Substitutions in a Minibinder Against a YlxR Domain-Containing Protein

The target is a YlxR domain-containing protein from Actinomycetota.

Target sequence: MDPIRTCVACRTRAARAELLRVVVRDGHLIVDERAVLPGRGAWVHETAECMNLAVQRGTFTRALRASGKLDGQSLENRLKTLMDK

Starting binder sequence: QEYEDFSENFIYRMAAYIIKHYIKKKGQKKLSYEEKKELAKLFPGLDEKKAIKIIEKVIKKLQ

Every structure and every binding outcome described here is computed; none has been measured.

The starting design serves as the first incumbent, meaning the best design so far. Take R13K/H21D, two substitutions on the binder's helix 1. The first keeps a positive charge on a different side chain; the second replaces histidine with an acid. How does the pair compare with the incumbent?

Prediction: the variant scores level with the incumbent, which stays in place. R13 packs on target E76 and forms a salt bridge with it; K13 keeps the salt bridge but loses the packing. Position 21 touches target M83 with either side chain. The retained charge pairing probably helps explain the small effect, though the two substitutions are not separated.

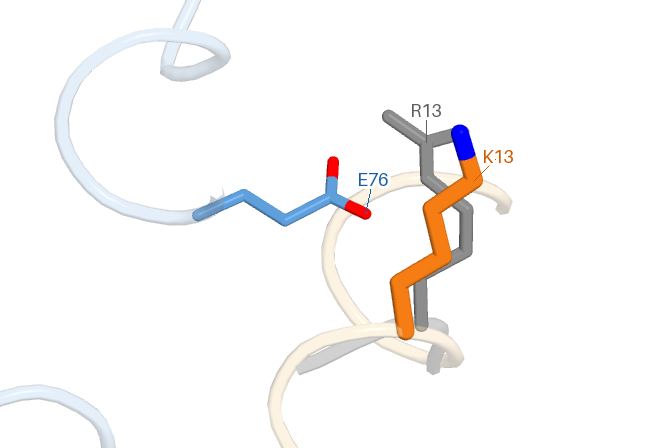
Close-up of R13K, with the old side chain in gray, the new one in orange and target residue E76 in blue. Only one of the repeated predictions is pictured each time, with dashes for its possible hydrogen bonds; a bond that most other predictions lack is treated as absent in the text.

Now consider L42N/L46D. Position 42 begins the binder's helix 2 and position 46 lies in a loop; both leucines become polar, and one becomes charged. Does the interface tolerate this?

Prediction: the pair is computed to be favorable, and the variant becomes the incumbent. L42 offers a backbone hydrogen bond to target N52, whereas N42 makes only faint contacts with E49, N52, L53 and Q56. Position 46 has no steady target contact before or after. Elsewhere, the backbones of I11 and A15 gain hydrogen bonds to Q56 and N52, and Y17 gains one to E76. Asparagine may suit the polar surroundings at position 42, but the pair cannot be credited residue by residue.

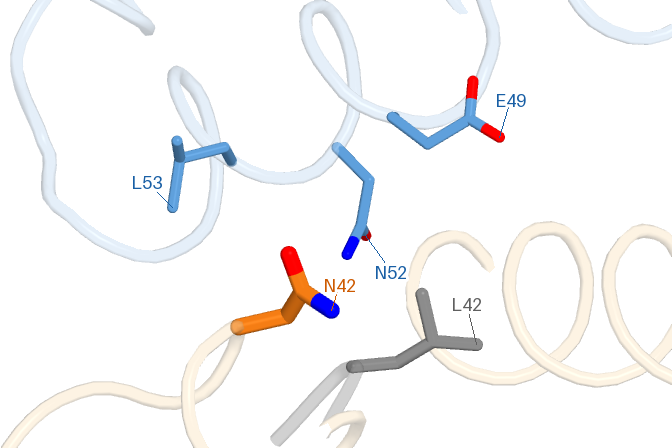
Close-up of L42N near target residues E49, N52 and L53.

F6 sits in the loop before helix 1. What happens when F6W exchanges it for a larger aromatic residue?

Prediction: the variant scores below the incumbent and is set aside. Both side chains pack on target L29, V55, L70 and G72, so the larger ring finds no new partner. I11 gains packing on Q56, while the A15 backbone loses its hydrogen bond to N52. The extra bulk may fit this site less well, but the contacts alone do not settle it.

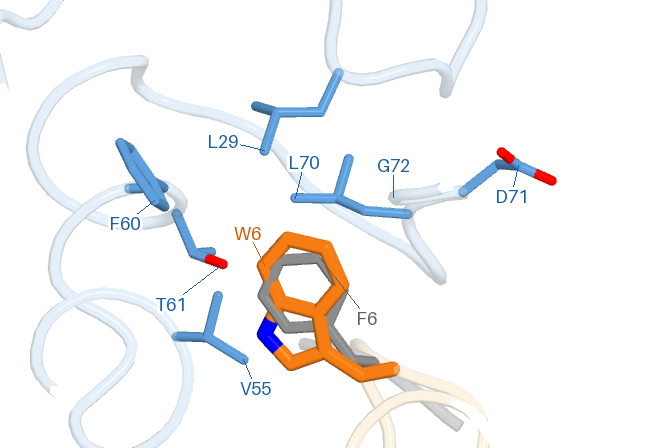
Close-up of F6W near target residues including L29, V55, L70 and G72.

One position along in the same loop, S7K replaces a small polar residue with a long, positively charged one. Is the charge welcome?

Prediction: the substitution is computed to be unfavorable, and the incumbent remains. S7 lies at the edge of contact with target K69. The variant has no reliably predicted placement, so its own contacts cannot be read. Repulsion between two positive charges is a plausible reason.

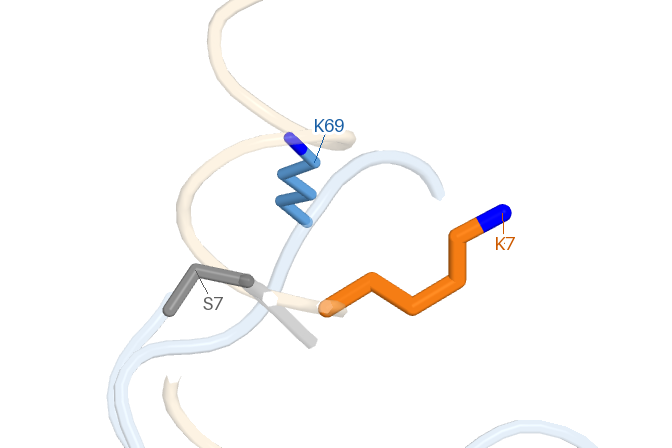
Close-up of S7K near target residue K69, with the variant laid onto the earlier design's pose.

Next comes Y17I/F43M. Position 17 is on helix 1 and position 43 is in the loop after helix 2 begins; both lose an aromatic ring and stay largely nonpolar. Which way does the balance tip?

Prediction: the pair is predicted to stabilize the complex, and it is carried forward. Y17 packs on target E76, L79 and K80 and hydrogen-bonds to E76. I17 gives up that bond, keeps the packing and adds M83. Position 43 has only slight contact with Q56 in both designs. H21 also gains a side-chain hydrogen bond to the backbone of M83, while the I11 and A15 backbones lose theirs to Q56 and N52. An aliphatic side chain plausibly suits L79 and M83, but the gain belongs to the pair.

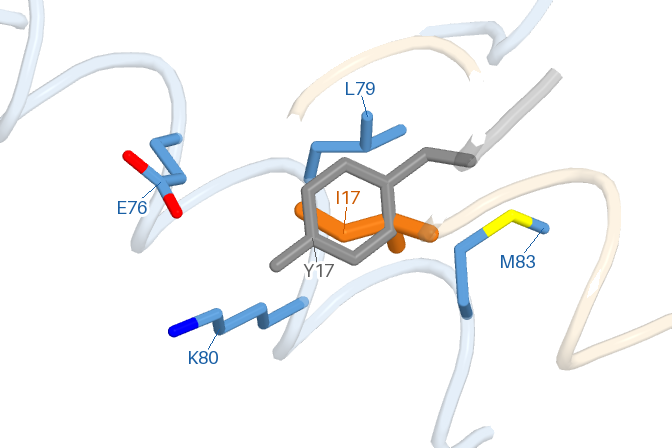
Close-up of Y17I near target residues E76, L79, K80 and M83.

F10Y adds a single hydroxyl to a phenylalanine on helix 1. Does that polar group pay its way?

Prediction: the variant scores below the incumbent, which is kept. F10 packs on target V55 and G72. Y10 preserves both contacts and even adds a hydrogen bond to the backbone of G72, but the backbone of N42 loses hydrogen bonds to N52 and Q56. A polar group in a largely nonpolar contact may cost more than its new bond returns.

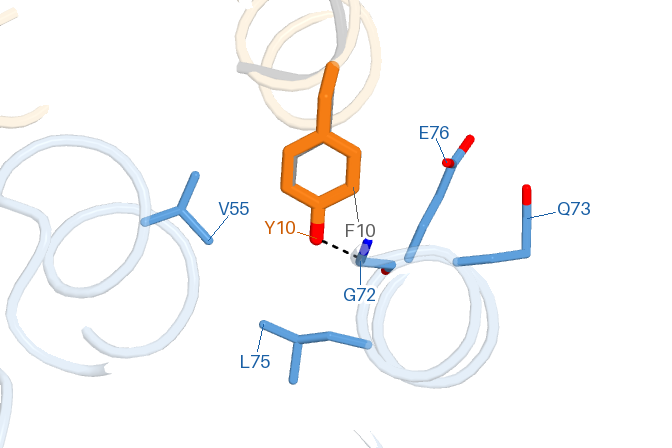
Close-up of F10Y near target residues including V55, G72 and E76.

In I11L/I17E, both positions are on helix 1. One substitution merely reshapes an aliphatic side chain; the other introduces a negative charge. What is the net effect?

Prediction: the pair is predicted to destabilize the complex, so neither substitution is kept. L11 actually gains ground, packing on target V55 and Q56 and making a backbone hydrogen bond to Q56, where I11 has only loose contact. E17 keeps L79 and K80 but loses E76 and M83. Placing an acid near E76 is a likely liability, although the variant does not isolate it.

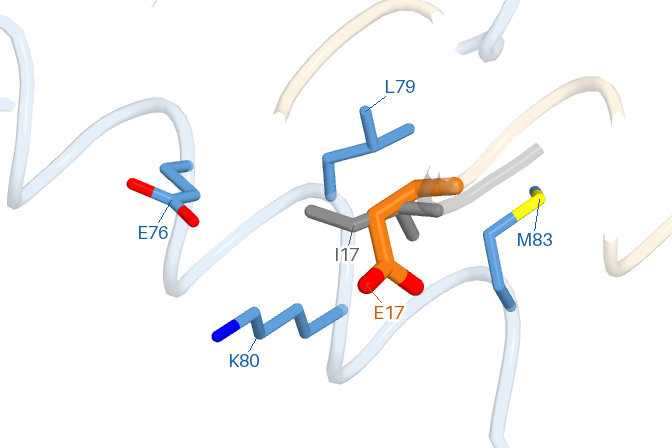
Close-up of I17E near target residues E76, L79, K80 and M83.

The pair I11D/H21F changes helix 1 in opposite ways: an aliphatic residue becomes an acid, and a histidine becomes a nonpolar aromatic. Can the complex absorb both?

Prediction: the variant scores far below the incumbent, which stands. I11 lies loosely beside target V55 and Q56, while H21 packs on M83 and hydrogen-bonds to its backbone. The new placement is too uncertain to read for contacts. A charge beside V55 and the loss of histidine's polar group could each contribute; the data do not divide the blame.

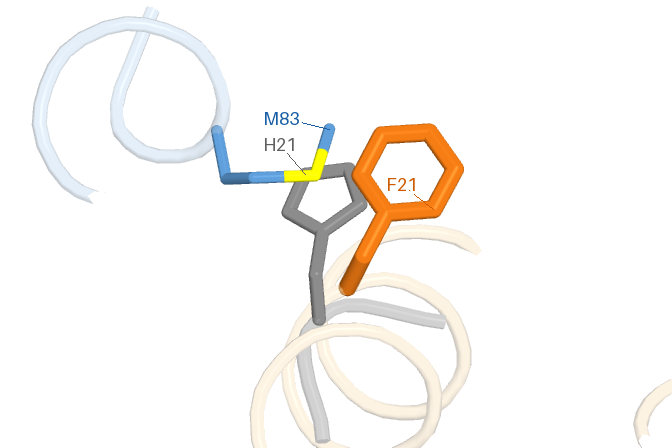
Close-up of H21F near target residue M83, with the variant laid onto the earlier design's pose.

What if position 11 instead receives a long, positively charged side chain, while the loop proline at 44 becomes an acid, as in I11K/P44D?

Prediction: the pair is computed to be neutral, and the incumbent is unchanged. K11 packs on target Q56 and makes a backbone hydrogen bond to it. P44 packs on Q56, whereas D44 forms a salt bridge with R57. The N42 backbone loses its hydrogen bond to Q56. Gains and losses may offset one another, but the two substitutions cannot be told apart.

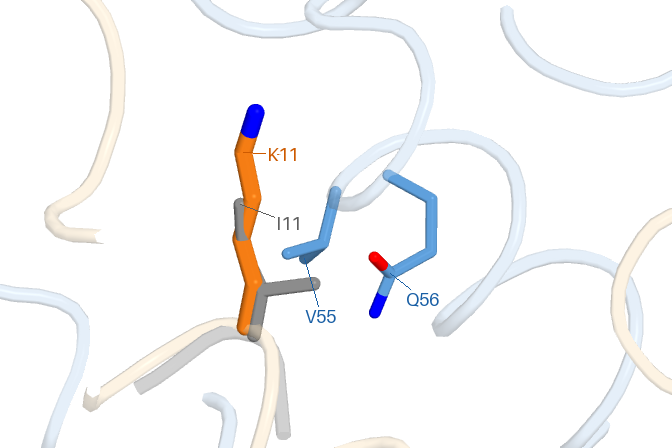
Close-up of I11K near target residues V55 and Q56.

H21F/Y22F makes two neighboring helix 1 residues phenylalanine, removing a polar group from each. Does the more nonpolar pair help?

Prediction: the pair is computed to be unfavorable and is not carried forward. F21 still packs on target M83 but loses the hydrogen bond that H21 makes to the M83 backbone. Position 22 has no steady target contact in either design. The lost bond is a reasonable explanation, though Y22F changes alongside it.

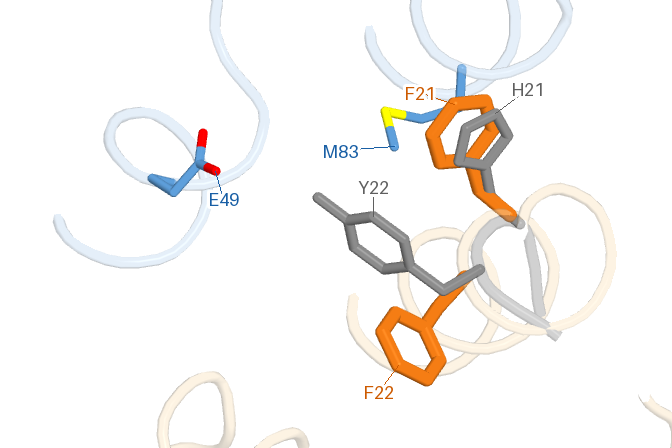
Close-up of H21F and Y22F near target residues E49 and M83.

I11M, tried alone, swaps a branched aliphatic side chain for a longer, flexible one on helix 1. Is it an improvement?

Prediction: yes, the variant scores above the incumbent and replaces it. I11 has only loose contact with target V55 and Q56; M11 packs on Q56 and gains a backbone hydrogen bond to it, while N42 loses its own backbone bond to that residue. A long nonpolar side chain seems to suit this spot. The same new contacts appear with K11 in a neutral pair, so they do not guarantee a gain.

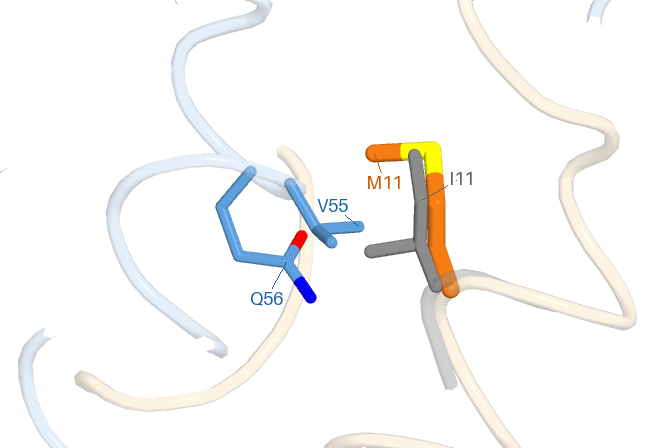
Close-up of I11M near target residues V55 and Q56.

In the loop before helix 1, D5H trades an acid for a histidine. What does the exchange do?

Prediction: the substitution is predicted to stabilize the complex, and the variant becomes the incumbent. D5 packs on target G58 and T61 and hydrogen-bonds to T61. H5 gives up G58 and the T61 bond but packs on T61, S67, G68 and L70, and its side chain hydrogen-bonds to the backbone of A66. The backbone pairing with L70 survives. The larger ring's broader contact probably accounts for the gain.

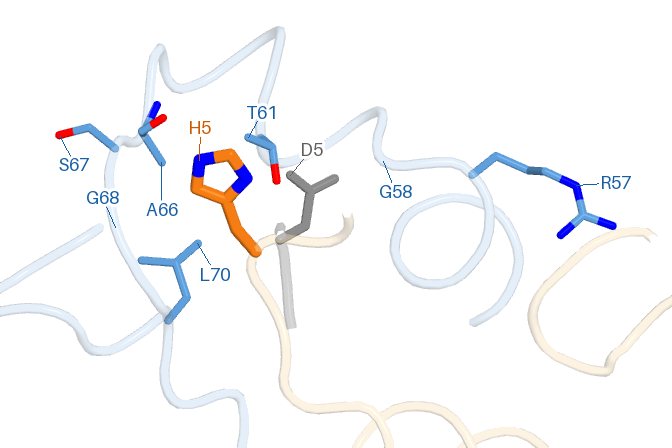
Close-up of D5H near target residues including T61, A66, S67, G68 and L70.

M43F restores the starting design's aromatic residue at loop position 43, leaving everything else as it is. Does the ring fit in this newer background?

Prediction: the variant scores far below the incumbent, and M43 stays. M43 has only marginal contact with target Q56 and R57; F43 has no steady contact at all. Losing such slight contacts does not explain so large a drop. The result does suggest that methionine matters here.

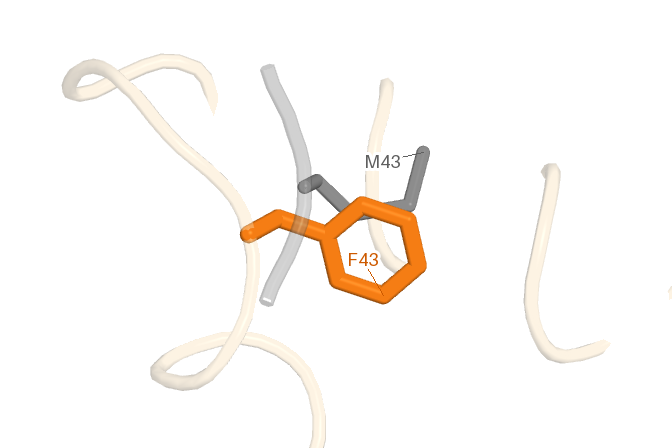
Close-up of M43F, with no target residue close enough to be drawn.

Q28S shortens a polar side chain in the loop after helix 1. Can a site this far from the target matter?

Prediction: the variant scores below the incumbent and is dropped. Neither Q28 nor S28 has a steady target contact. The backbones of K41 and M43 gain hydrogen bonds to target R57, while I18 loses packing on L79. These contacts leave the result unexplained.

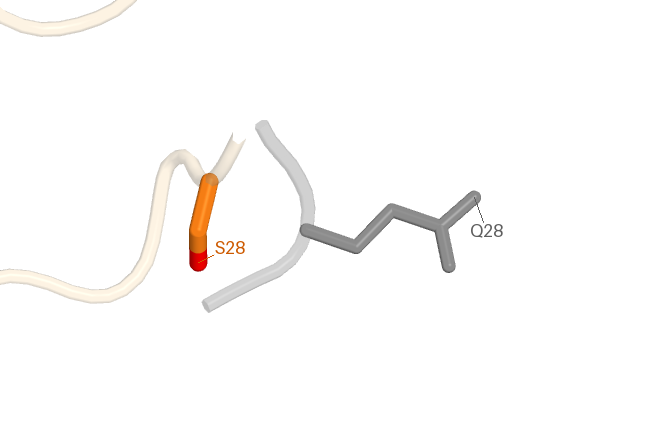
Close-up of Q28S, with no target residue close enough to be drawn.

R13Y replaces helix 1's arginine with an uncharged aromatic residue. Can a ring stand in for the charge?

Prediction: the substitution is computed to be strongly unfavorable, and R13 remains. R13 packs on target E76 and forms a salt bridge with it. Tyrosine cannot supply that positive charge, which is the likely reason. The variant's placement is too uncertain for its contacts to be read.

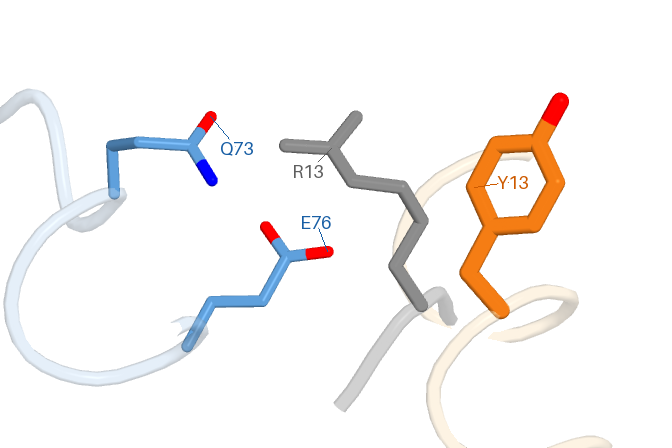
Close-up of R13Y near target residues Q73 and E76, with the variant laid onto the earlier design's pose.

Finally, S7K/G45A returns lysine to loop position 7 and adds a methyl group at loop position 45. Does lysine fare differently in this company?

Prediction: the pair is predicted to destabilize the complex, and the incumbent is retained. K7 packs on target V55 and Q56, but the whole pose shifts. Y3 gains contacts with V55, G58 and L70, while H5 loses its packing on T61, S67 and G68. A45 loses a faint contact with R57. The disrupted H5 site may outweigh the new contacts, though neither substitution is isolated.

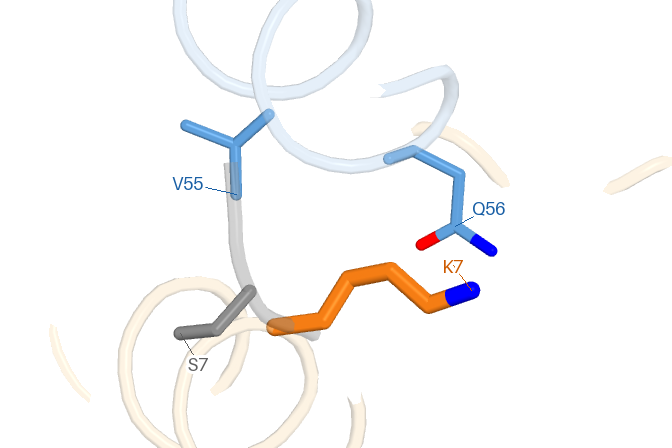
Close-up of S7K near target residues V55 and Q56, with the old binder laid onto the new pose.

The overall best design therefore carries D5H, I11M, Y17I, L42N, F43M and L46D, and is computed to be far more favorable than the starting design.

Best binder sequence: QEYEHFSENFMYRMAAIIIKHYIKKKGQKKLSYEEKKELAKNMPGDDEKKAIKIIEKVIKKLQ

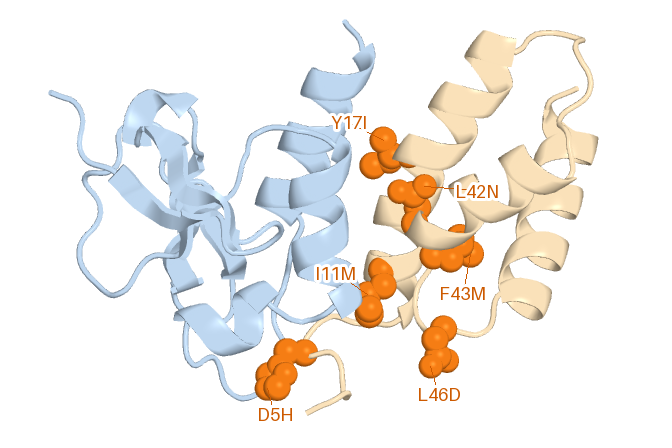
The whole final complex, with the target in pale blue, the binder in pale orange and the side chains that differ from the start as orange spheres.

What does this target want from a binder? The predictions favor a helix 1 that presents a positive charge at position 13 to target E76: lysine holds level in a pair, while tyrosine loses heavily. At position 17 they lean toward an aliphatic residue beside L79, K80 and M83, and away from an acid, though both results come from pairs. Position 11 favors methionine against Q56. Phenylalanine is preferred at positions 6 and 10, where tryptophan and tyrosine lose despite keeping the same packing. M14 and I18 add nonpolar contacts but are never varied.

Near the ends of this surface, histidine at position 5 suits the T61 to L70 stretch, and histidine at position 21 reaches M83. Phenylalanine at 21 appears only in losing pairs, while aspartate there is tolerated in a neutral one. Asparagine at 42 and aspartate at 46 are favored only as a pair. Methionine is strongly preferred over phenylalanine at 43, and glutamine over serine at 28, without a clear contact-based reason for either. Lysine at position 7 is best avoided, since it loses alone and in a pair. Above all, a new contact is not a gain in itself: several variants add hydrogen bonds or packing and still score below the incumbent.